Designing a nanobody against a Bacillaceae resolvase/invertase-type recombinase catalytic domain-containing protein

Target sequence: MKKQTKAFGYFLVEKEFAESNHEYYQQIFKGFEEICKHKNLKLVKVYEDRFSDESKPQPTKELCKLIRKKNKGDYLINFALGRYMIMSPDGQLEII

Starting nanobody, numbered sequentially along the chain like the target: EVQLVESGGGLVQAGGSLRLSCVASGIDSSSNVLAWYRQPPGNERDWVATIFVGATYYADSVKGRFTVSRDNAKNTLYLQMNSLEPEDTATYYCWDGEHEIWGQGTLVTVSS

Here is the predicted structure of the unmutated complex.
Amino acid sequence: MKKQTKAFGYFLVEKEFAESNHEYYQQIFKGFEEICKHKNLKLVKVYEDRFSDESKPQPTKELCKLIRKKNKGDYLINFALGRYMIMSPDGQLEII
Amino acid sequence: EVQLVESGGGLVQAGGSLRLSCVASGIDSSSNVLAWYRQPPGNERDWVATIFVGATYYADSVKGRFTVSRDNAKNTLYLQMNSLEPEDTATYYCWDGEHEIWGQGTLVTVSS
């Protein structure tokens, strides 16, 4: 029960990019897993918002679901700008 | 109860700048997801910008002109608006996605 601290991941991605760059896209998810393994965290889920050129990017739907699932003691990991941004429960931001 | 109060709106000439603030108050008022929206006169509320865990996100219409930031010590979300255009005229709302609450809005009018 009280074994491993949990982490929730988030990734906003352009739809055409995800479909056209399958291998790189998969590496992003592997990165979430590797970070959690190294930090001894349980990765609960990576939530993903997708947008297209015809729709405005709106990182709110899946992000809101993530926030509703997260508890106070959980980590947040955001992949953005080609990097992983890790928020610890005590408010410390780490960029890998 | 968490409350959001926007300020800093007003009348500004095209090409000008304005800085909006959104102060969060109340017990456990901190949030991991904060955003700005705007509602032009007679139109629906449109997303402007979001800040989440070290990253900022912008609507295409404001990218390069607007900057969202936060000061966690002051529980304040900011929107720096540069190179303002008449199309930026709207009521600007602060949104806290964690508490699912909106501010009351602050009016920005950009004259040509």
């Amino acid at each position: 029960m009280k074994k491993q601290t949990k982490a929730f991941g988030y990734f906003l991605v352009e739809k055409e990019f995800a479909e056209s760059n399958h291998e790189y896209y998969q590496q992003i998810f592997k990165g979430f897993e590797e970070i959690c393994k190294h930090k001894n965290l349980k990765l609960v889920k990576v939530y993903e918002d997708r947008f297209s050129d015809e729709s405005k990017p709106q990182p709110t739907k899946e992000l809101c679901k993530l926030i509703r699932k997260k508890n106070k003691g959980d980590y947040l990991i955001n992949f953005a700008l080609g990097r992983y941004m890790i928020m610890s429960p005590d408010g410390q931001l780490e960029i890998i | 109860e968490v409350q959001l109060v926007e300020s800093g709106g007003g009348l500004v000439q095209a090409g000008g700048s304005l800085r909006l603030s959104c102060v969060a108050s109340g017990i456990d008022s901190s949030s991991n997801v904060l955003a700005w929206y705007r509602q032009p006169p007679g139109n629906e509320r449109d997303w402007v910008a979001t800040i989440f865990v070290g990253a900022t996100y912008y609507a295409d219409s404001v990218k390069g002109r607007f900057t969202v930031s936060r000061d966690n010590a002051k529980n304040t979300l900011y929107l720096q608006m540069n190179s303002l255009e008449p199309e930026d005229t709207a009521t600007y709302y602060c949104w806290d996605g964690e508490h699912e609450i909106w501010g009351q809005g602050t009016l920005v009018t950009v004259s040509s």

Every structure and every change in binding described here is a computed prediction, not a measurement.

Candidate 1. With glutamine in place of the binder's Val53, association with the target is predicted to deteriorate sharply. In the starting design, our first baseline, this CDR2 valine rests against Leu76, Asn78, Met85 and Met87 on the target's strands. The variant cannot be placed with confidence, so its contacts are unknown. A longer, polar side chain probably suits this largely hydrophobic patch poorly.

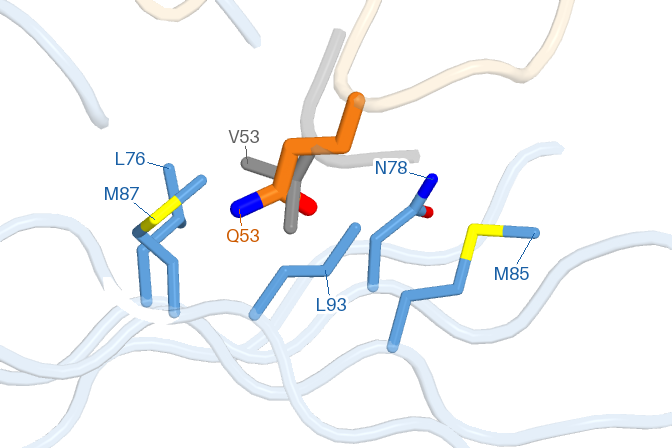
Glutamine (orange) in place of Val53 (gray), with target residues in blue, including Leu76, Asn78, Met85 and Met87. In every panel, a dashed line is a polar contact in that particular model; the text goes by what most predictions agree on, which may be fewer bonds.

Candidate 2. Introduced into the baseline, serine in place of Phe52 produces a large loss in predicted binding. This CDR2 phenylalanine lies against the target's Tyr10, Leu63, Leu76 and Asn78, and also makes a backbone hydrogen bond to Asn78. No reliable complex emerges with serine, which is presumably too small and polar to cover the space between the target's helix and strands.

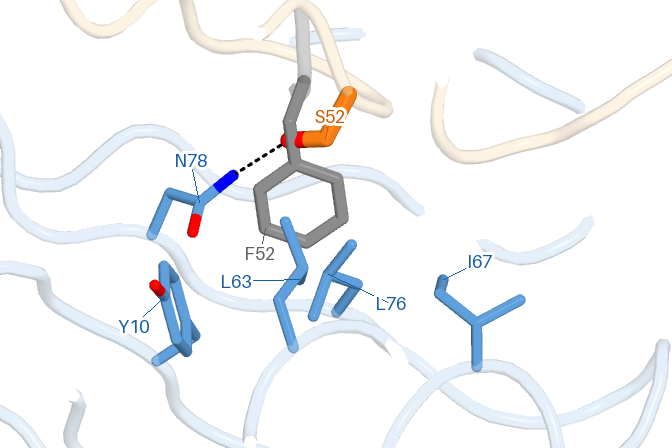
Serine in place of Phe52, with the target's Tyr10, Leu63, Leu76 and Asn78.

Candidate 3. Engineered into the baseline, leucine in place of Gly54 is expected to loosen binding greatly. The CDR2 glycine only grazes the target's Met85 and Leu93. Leucine might look like a good match for those neighbours, yet the variant has no dependable binding position. There may be no room for it, or the loop may need glycine's backbone freedom.

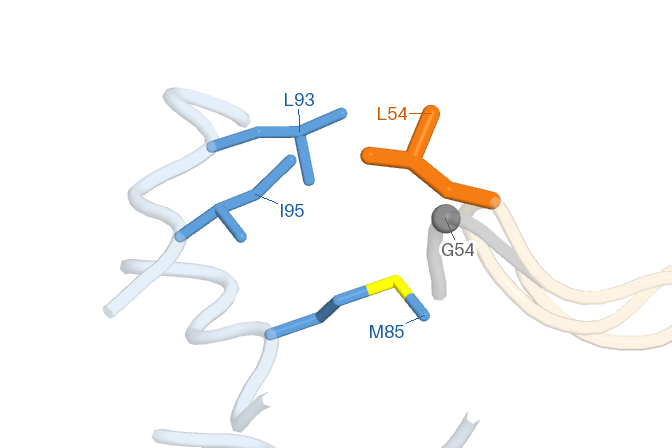
Leucine in place of Gly54, with the target's Met85, Leu93 and Ile95.

Candidate 4. If the baseline receives threonine in place of Asn32, leucine in place of Gly54 and tryptophan in place of Glu98, the target is predicted to find it a much looser partner. Originally, Asn32 in CDR1 touches the target's Leu76, and Glu98 in CDR3 touches its Ile67. The new arrangement is uncertain. Leu54 was already damaging alone, so we learn little about the other two mutations.

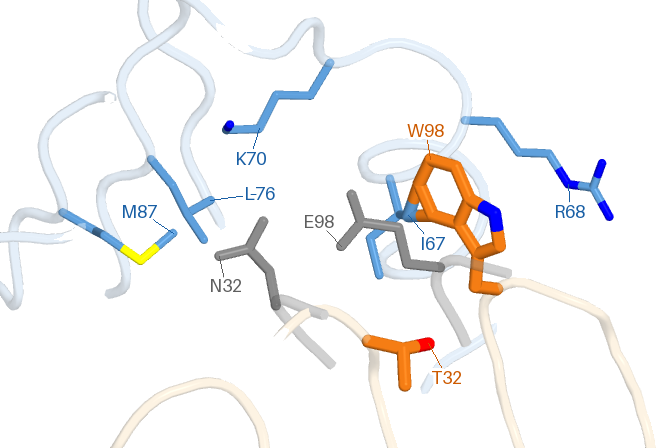
Tryptophan in place of Glu98 and threonine in place of Asn32, with target residues including Ile67 and Leu76.

Candidate 5. With aspartate in place of Glu98, the modelled interface becomes stronger. Both side chains lie against Ile67 on the target's helix, so the contacts do not explain the gain. Aspartate keeps the negative charge on a shorter side chain, which may sit more comfortably in CDR3. Asp98 joins the baseline.

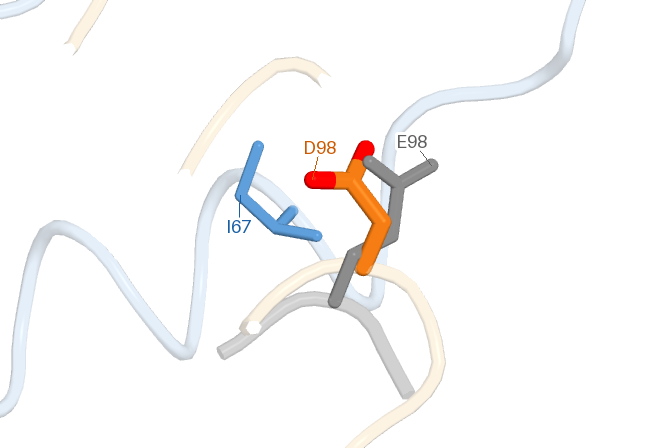
Aspartate in place of Glu98, with the target's Ile67.

Candidate 6. With glutamine in place of Asp28, threonine in place of Gly54 and methionine in place of Tyr57, predicted association deteriorates severely. In the baseline, Asp28 in CDR1 forms a salt bridge with the target's Lys72, while Tyr57 in CDR2 leans on the target's Leu12 and Pro59 and hydrogen-bonds to its Asn78. The mutations remove a charge, a flexible glycine and an aromatic ring with its hydroxyl. The complex is unresolved, and no single change can take the blame.

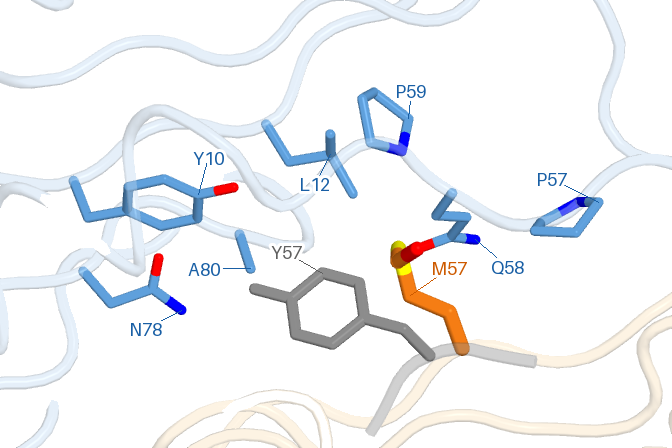
Methionine in place of Tyr57, with target residues including Leu12, Pro59 and Asn78.

Candidate 7. Introduced into the baseline, methionine in place of Tyr58 produces a computed gain in binding. This CDR2 position lies at the edge of the interface, where both residues merely brush the target's Pro57. The contacts offer no explanation, and the effect may be indirect. Met58 is carried forward alongside Asp98.

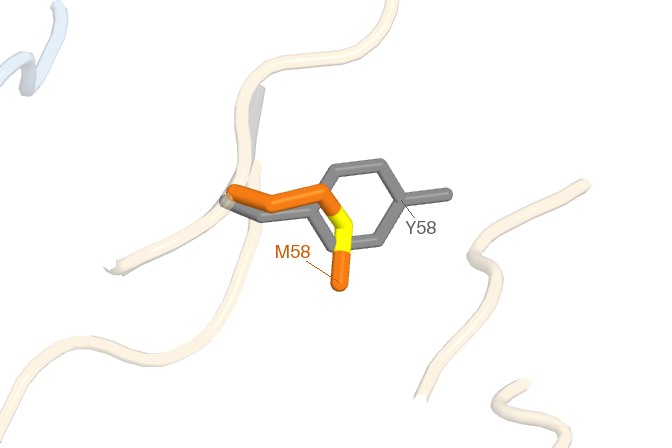
Methionine in place of Tyr58, with no target residue near enough to draw.

Candidate 8. Engineered together, tryptophan in place of Phe52, asparagine in place of Gly54 and serine in place of Tyr57 are predicted to loosen binding drastically. No trustworthy arrangement is found. Tryptophan may crowd the phenylalanine's site beside the target's Tyr10 and Leu76, asparagine may constrain the loop, and serine is probably too short to replace tyrosine's contacts. These possibilities cannot be separated here.

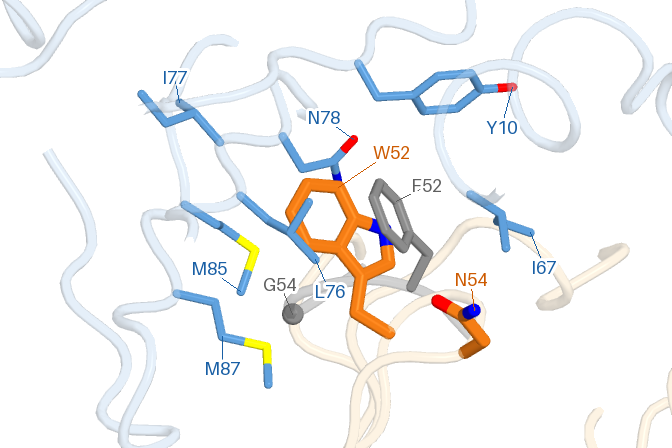
Tryptophan in place of Phe52 and asparagine in place of Gly54, with target residues including Tyr10, Leu76, Asn78 and Met85.

Candidate 9. If isoleucine is put in place of Val53, the target is expected to find the binder a far looser partner. Isoleucine keeps valine's contacts with the target's Leu76, Asn78 and Met87, but gains Ile77 and loses Met85. One extra carbon appears to disturb the fit, suggesting that shape matters here as well as hydrophobicity.

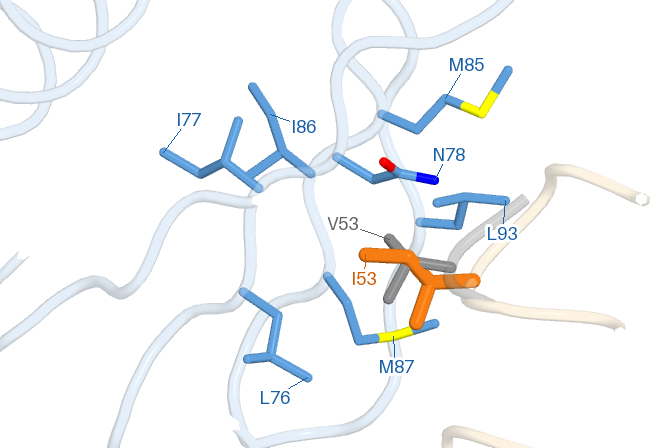
Isoleucine in place of Val53, with target residues including Leu76, Ile77, Asn78, Met85 and Met87.

Candidate 10. With arginine in place of Asp28, phenylalanine in place of Val53 and tyrosine in place of Glu100, the predicted interface becomes much weaker. The baseline's Asp28 and its CDR3 residue Glu100 form salt bridges with the target's Lys72 and Arg68, respectively. Both acids are gone, and a large ring enters a site that tolerated isoleucine poorly. Any of these could contribute, and the variant's position on the target remains in doubt.

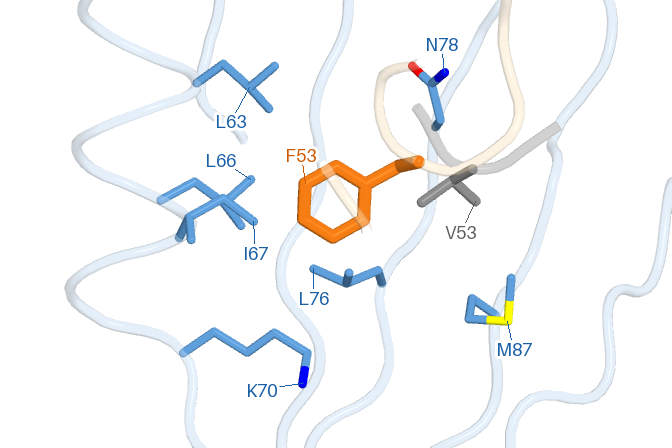
Phenylalanine in place of Val53, laid onto the earlier design's pose, with target residues including Leu76, Asn78 and Met87.

Candidate 11. With arginine in place of Ser30, leucine in place of Gly97 and tyrosine in place of His99, association is predicted to improve. Ser30 in CDR1 had no lasting contact, whereas arginine lies along the target's Met87 and Gly91 and hydrogen-bonds to the backbone of its Ser88 and Pro89. In CDR3, Gly97 only skimmed the target's Ile67, while leucine covers Leu63, Cys64 and Ile67 on that helix. Binder position 99 makes no steady contact before or after. The added contacts plausibly outweigh the accompanying loss of the salt bridge from Asp28 to the target's Lys72, though the credit cannot be divided. All three mutations enter the baseline.

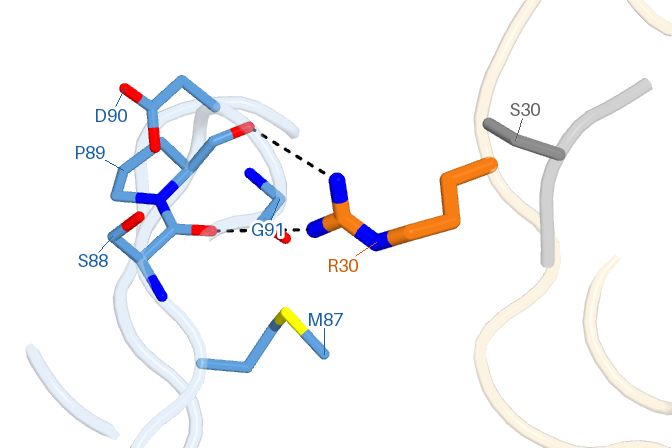
Arginine in place of Ser30, with the target's Met87, Ser88, Pro89, Asp90 and Gly91.

Candidate 12. Introduced into the baseline, methionine in place of Val33 produces a steep loss in computed binding. This CDR1 valine touches the target's Leu63 and Ile67, and methionine keeps only Leu63. Elsewhere, the binder's Tyr37 loses its hydrogen bond to the target's Gln58, Trp47 leaves the target's Lys56, and Leu97 leaves its Leu63. Such scattered losses suggest that the longer side chain shifts how the whole binder sits.

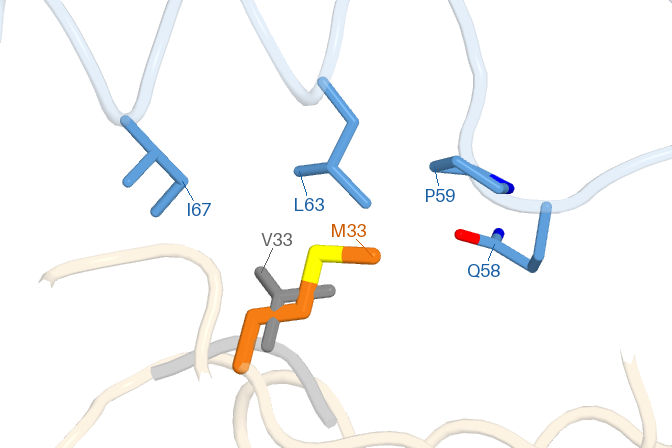
Methionine in place of Val33, with the target's Gln58, Pro59, Leu63 and Ile67.

Candidate 13. Engineered into the baseline, tryptophan in place of Glu100 loosens predicted binding markedly. Glutamate pairs with Arg68 on the target's helix, and a neutral ring cannot form that salt bridge. Without a credible model of the new complex, we cannot tell whether lost charge or added bulk matters more.

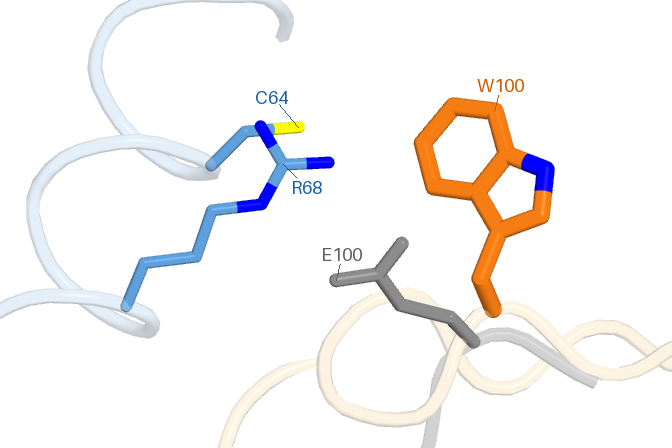
Tryptophan in place of Glu100, laid onto the earlier design's pose, with the target's Cys64 and Arg68.

Candidate 14. If glycine is put in place of Val53, the target is predicted to find the binder a much looser partner. The variant cannot be positioned reliably. Removing the side chain presumably leaves the patch around the target's Leu76, Met85 and Met87 uncovered. Together with the glutamine and isoleucine results, this points to a site closely matched to valine.

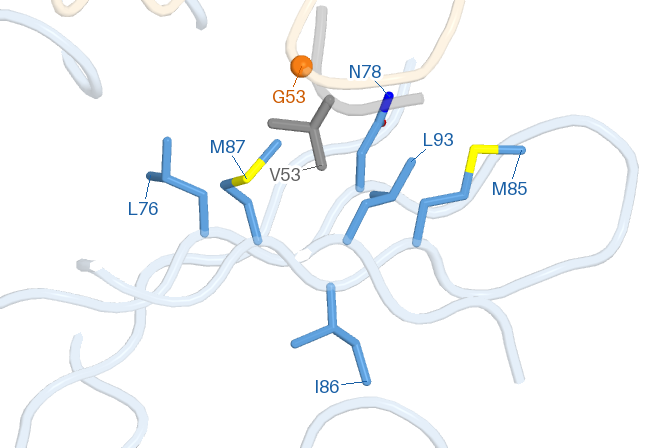
Glycine in place of Val53, laid onto the earlier design's pose, with target residues including Leu76, Asn78, Met85 and Met87.

Candidate 15. With isoleucine in place of Asp98, the modelled interface becomes far weaker. Aspartate by now only grazes the target's Ile67, and isoleucine makes fuller contact with it, but the binder's Asn32 loses touch with the target's Leu76. A local hydrophobic gain may therefore come at the expense of the wider fit.

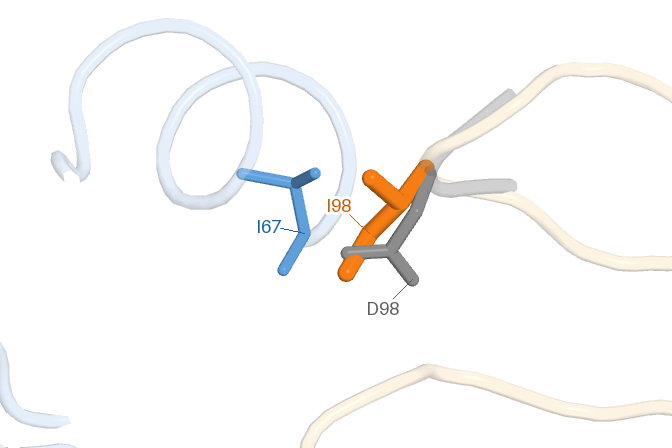
Isoleucine in place of Asp98, with the target's Ile67.

Candidate 16. With glycine in place of Ser29, histidine in place of Asn32 and histidine in place of Tyr57, association is expected to deteriorate greatly. In the baseline, Ser29 in CDR1 hardly meets the target's Lys72, and Asn32 rests on its Leu76. Histidine at binder position 57 may not reproduce tyrosine's hydrogen bond to the target's Asn78, but with three mutations and no convincing complex, the cause stays open.

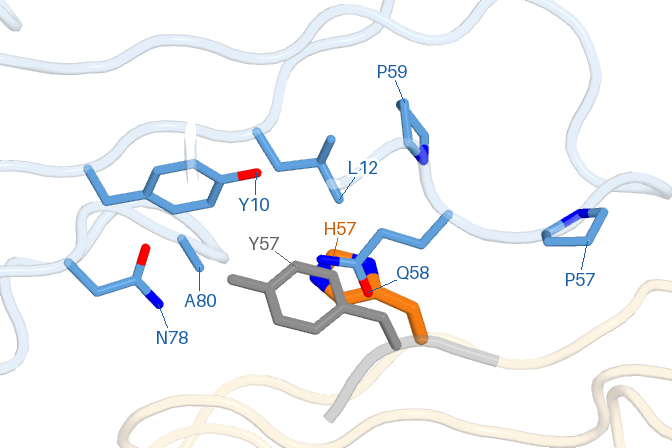
Histidine in place of Tyr57, with target residues including Leu12, Pro59 and Asn78.

Candidate 17. Introduced into the baseline, glutamate in place of Leu97 produces essentially no net change in predicted binding. Glutamate keeps contact with the target's Cys64 but gives up Leu63 and Ile67. Leucine's extra packing therefore seems dispensable, which cautions against crediting it for the gain in candidate 11. The baseline retains Leu97.

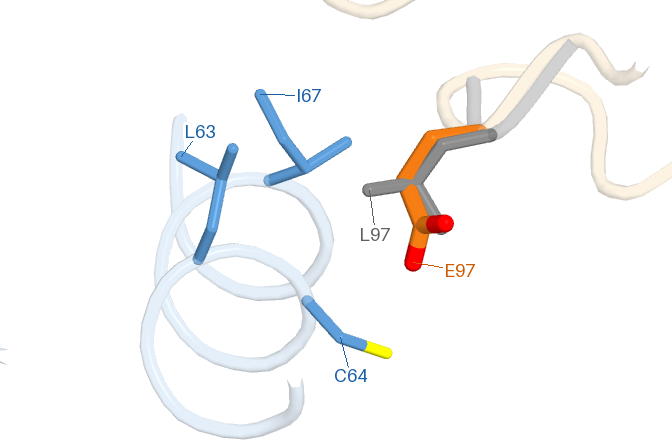
Glutamate in place of Leu97, with the target's Leu63, Cys64 and Ile67.

Candidate 18. Engineered into the baseline, valine in place of Phe52 is predicted to loosen binding. Valine keeps the target's Leu63 and Asn78, including the backbone hydrogen bond, and picks up Pro59, while the binder's Val53 gains the target's Ile86. However, contact from position 52 to the target's Tyr10 and Leu76 disappears. The loss is milder than with serine earlier, suggesting that a small hydrophobic side chain does part of the ring's job.

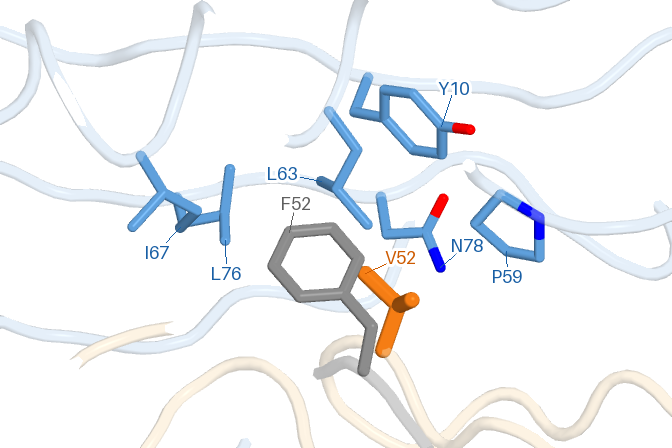
Valine in place of Phe52, with target residues including Tyr10, Pro59, Leu63, Leu76 and Asn78.

The best design overall is candidate 11, which carries Arg30, Met58, Leu97, Asp98 and Tyr99. Its interface is modelled with confidence, and its predicted binding is far better than that of the starting design.

Final sequence: EVQLVESGGGLVQAGGSLRLSCVASGIDSRSNVLAWYRQPPGNERDWVATIFVGATYMADSVKGRFTVSRDNAKNTLYLQMNSLEPEDTATYYCWDLDYEIWGQGTLVTVSS

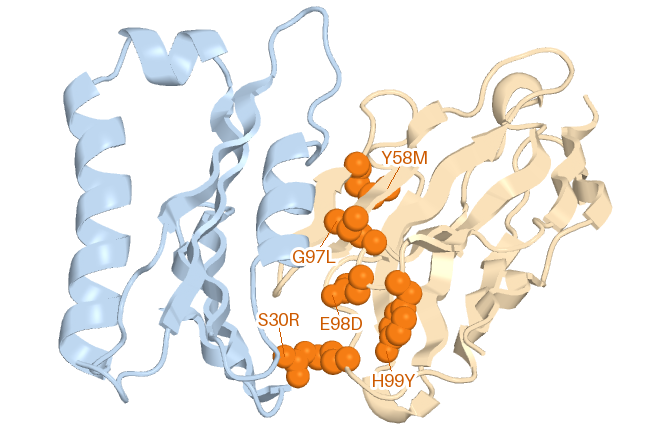
The whole final complex, with the target pale blue, the binder pale orange and side chains that differ from the start as orange spheres.

The predictions favor a binder with a closely fitted CDR2: phenylalanine at 52 between the target's helix and strands, valine at 53 against its Leu76, Met85 and Met87, and glycine at 54. Tyr57, which hydrogen-bonds to the target's Asn78, also looks worth keeping, although it was never changed alone. Against the target's helix, they favor a compact valine at binder position 33, a short acid at 98 and glutamate at 100 to pair with the target's Arg68. The binder's framework Tyr37, Asp46 and Trp47 engage the target loop from Lys56 to Gln58, but were not varied.

The edges seem to offer more freedom. Methionine is favored at binder position 58 for unclear reasons, position 97 accepts leucine or glutamate, and Arg30 reaches the target's backbone at Ser88 and Pro89, though its benefit was not isolated. The predictions argue against shrinking Phe52, resizing Val53, lengthening Val33, adding bulk at Gly54, or trading the acids at 98 and 100 for large hydrophobic side chains.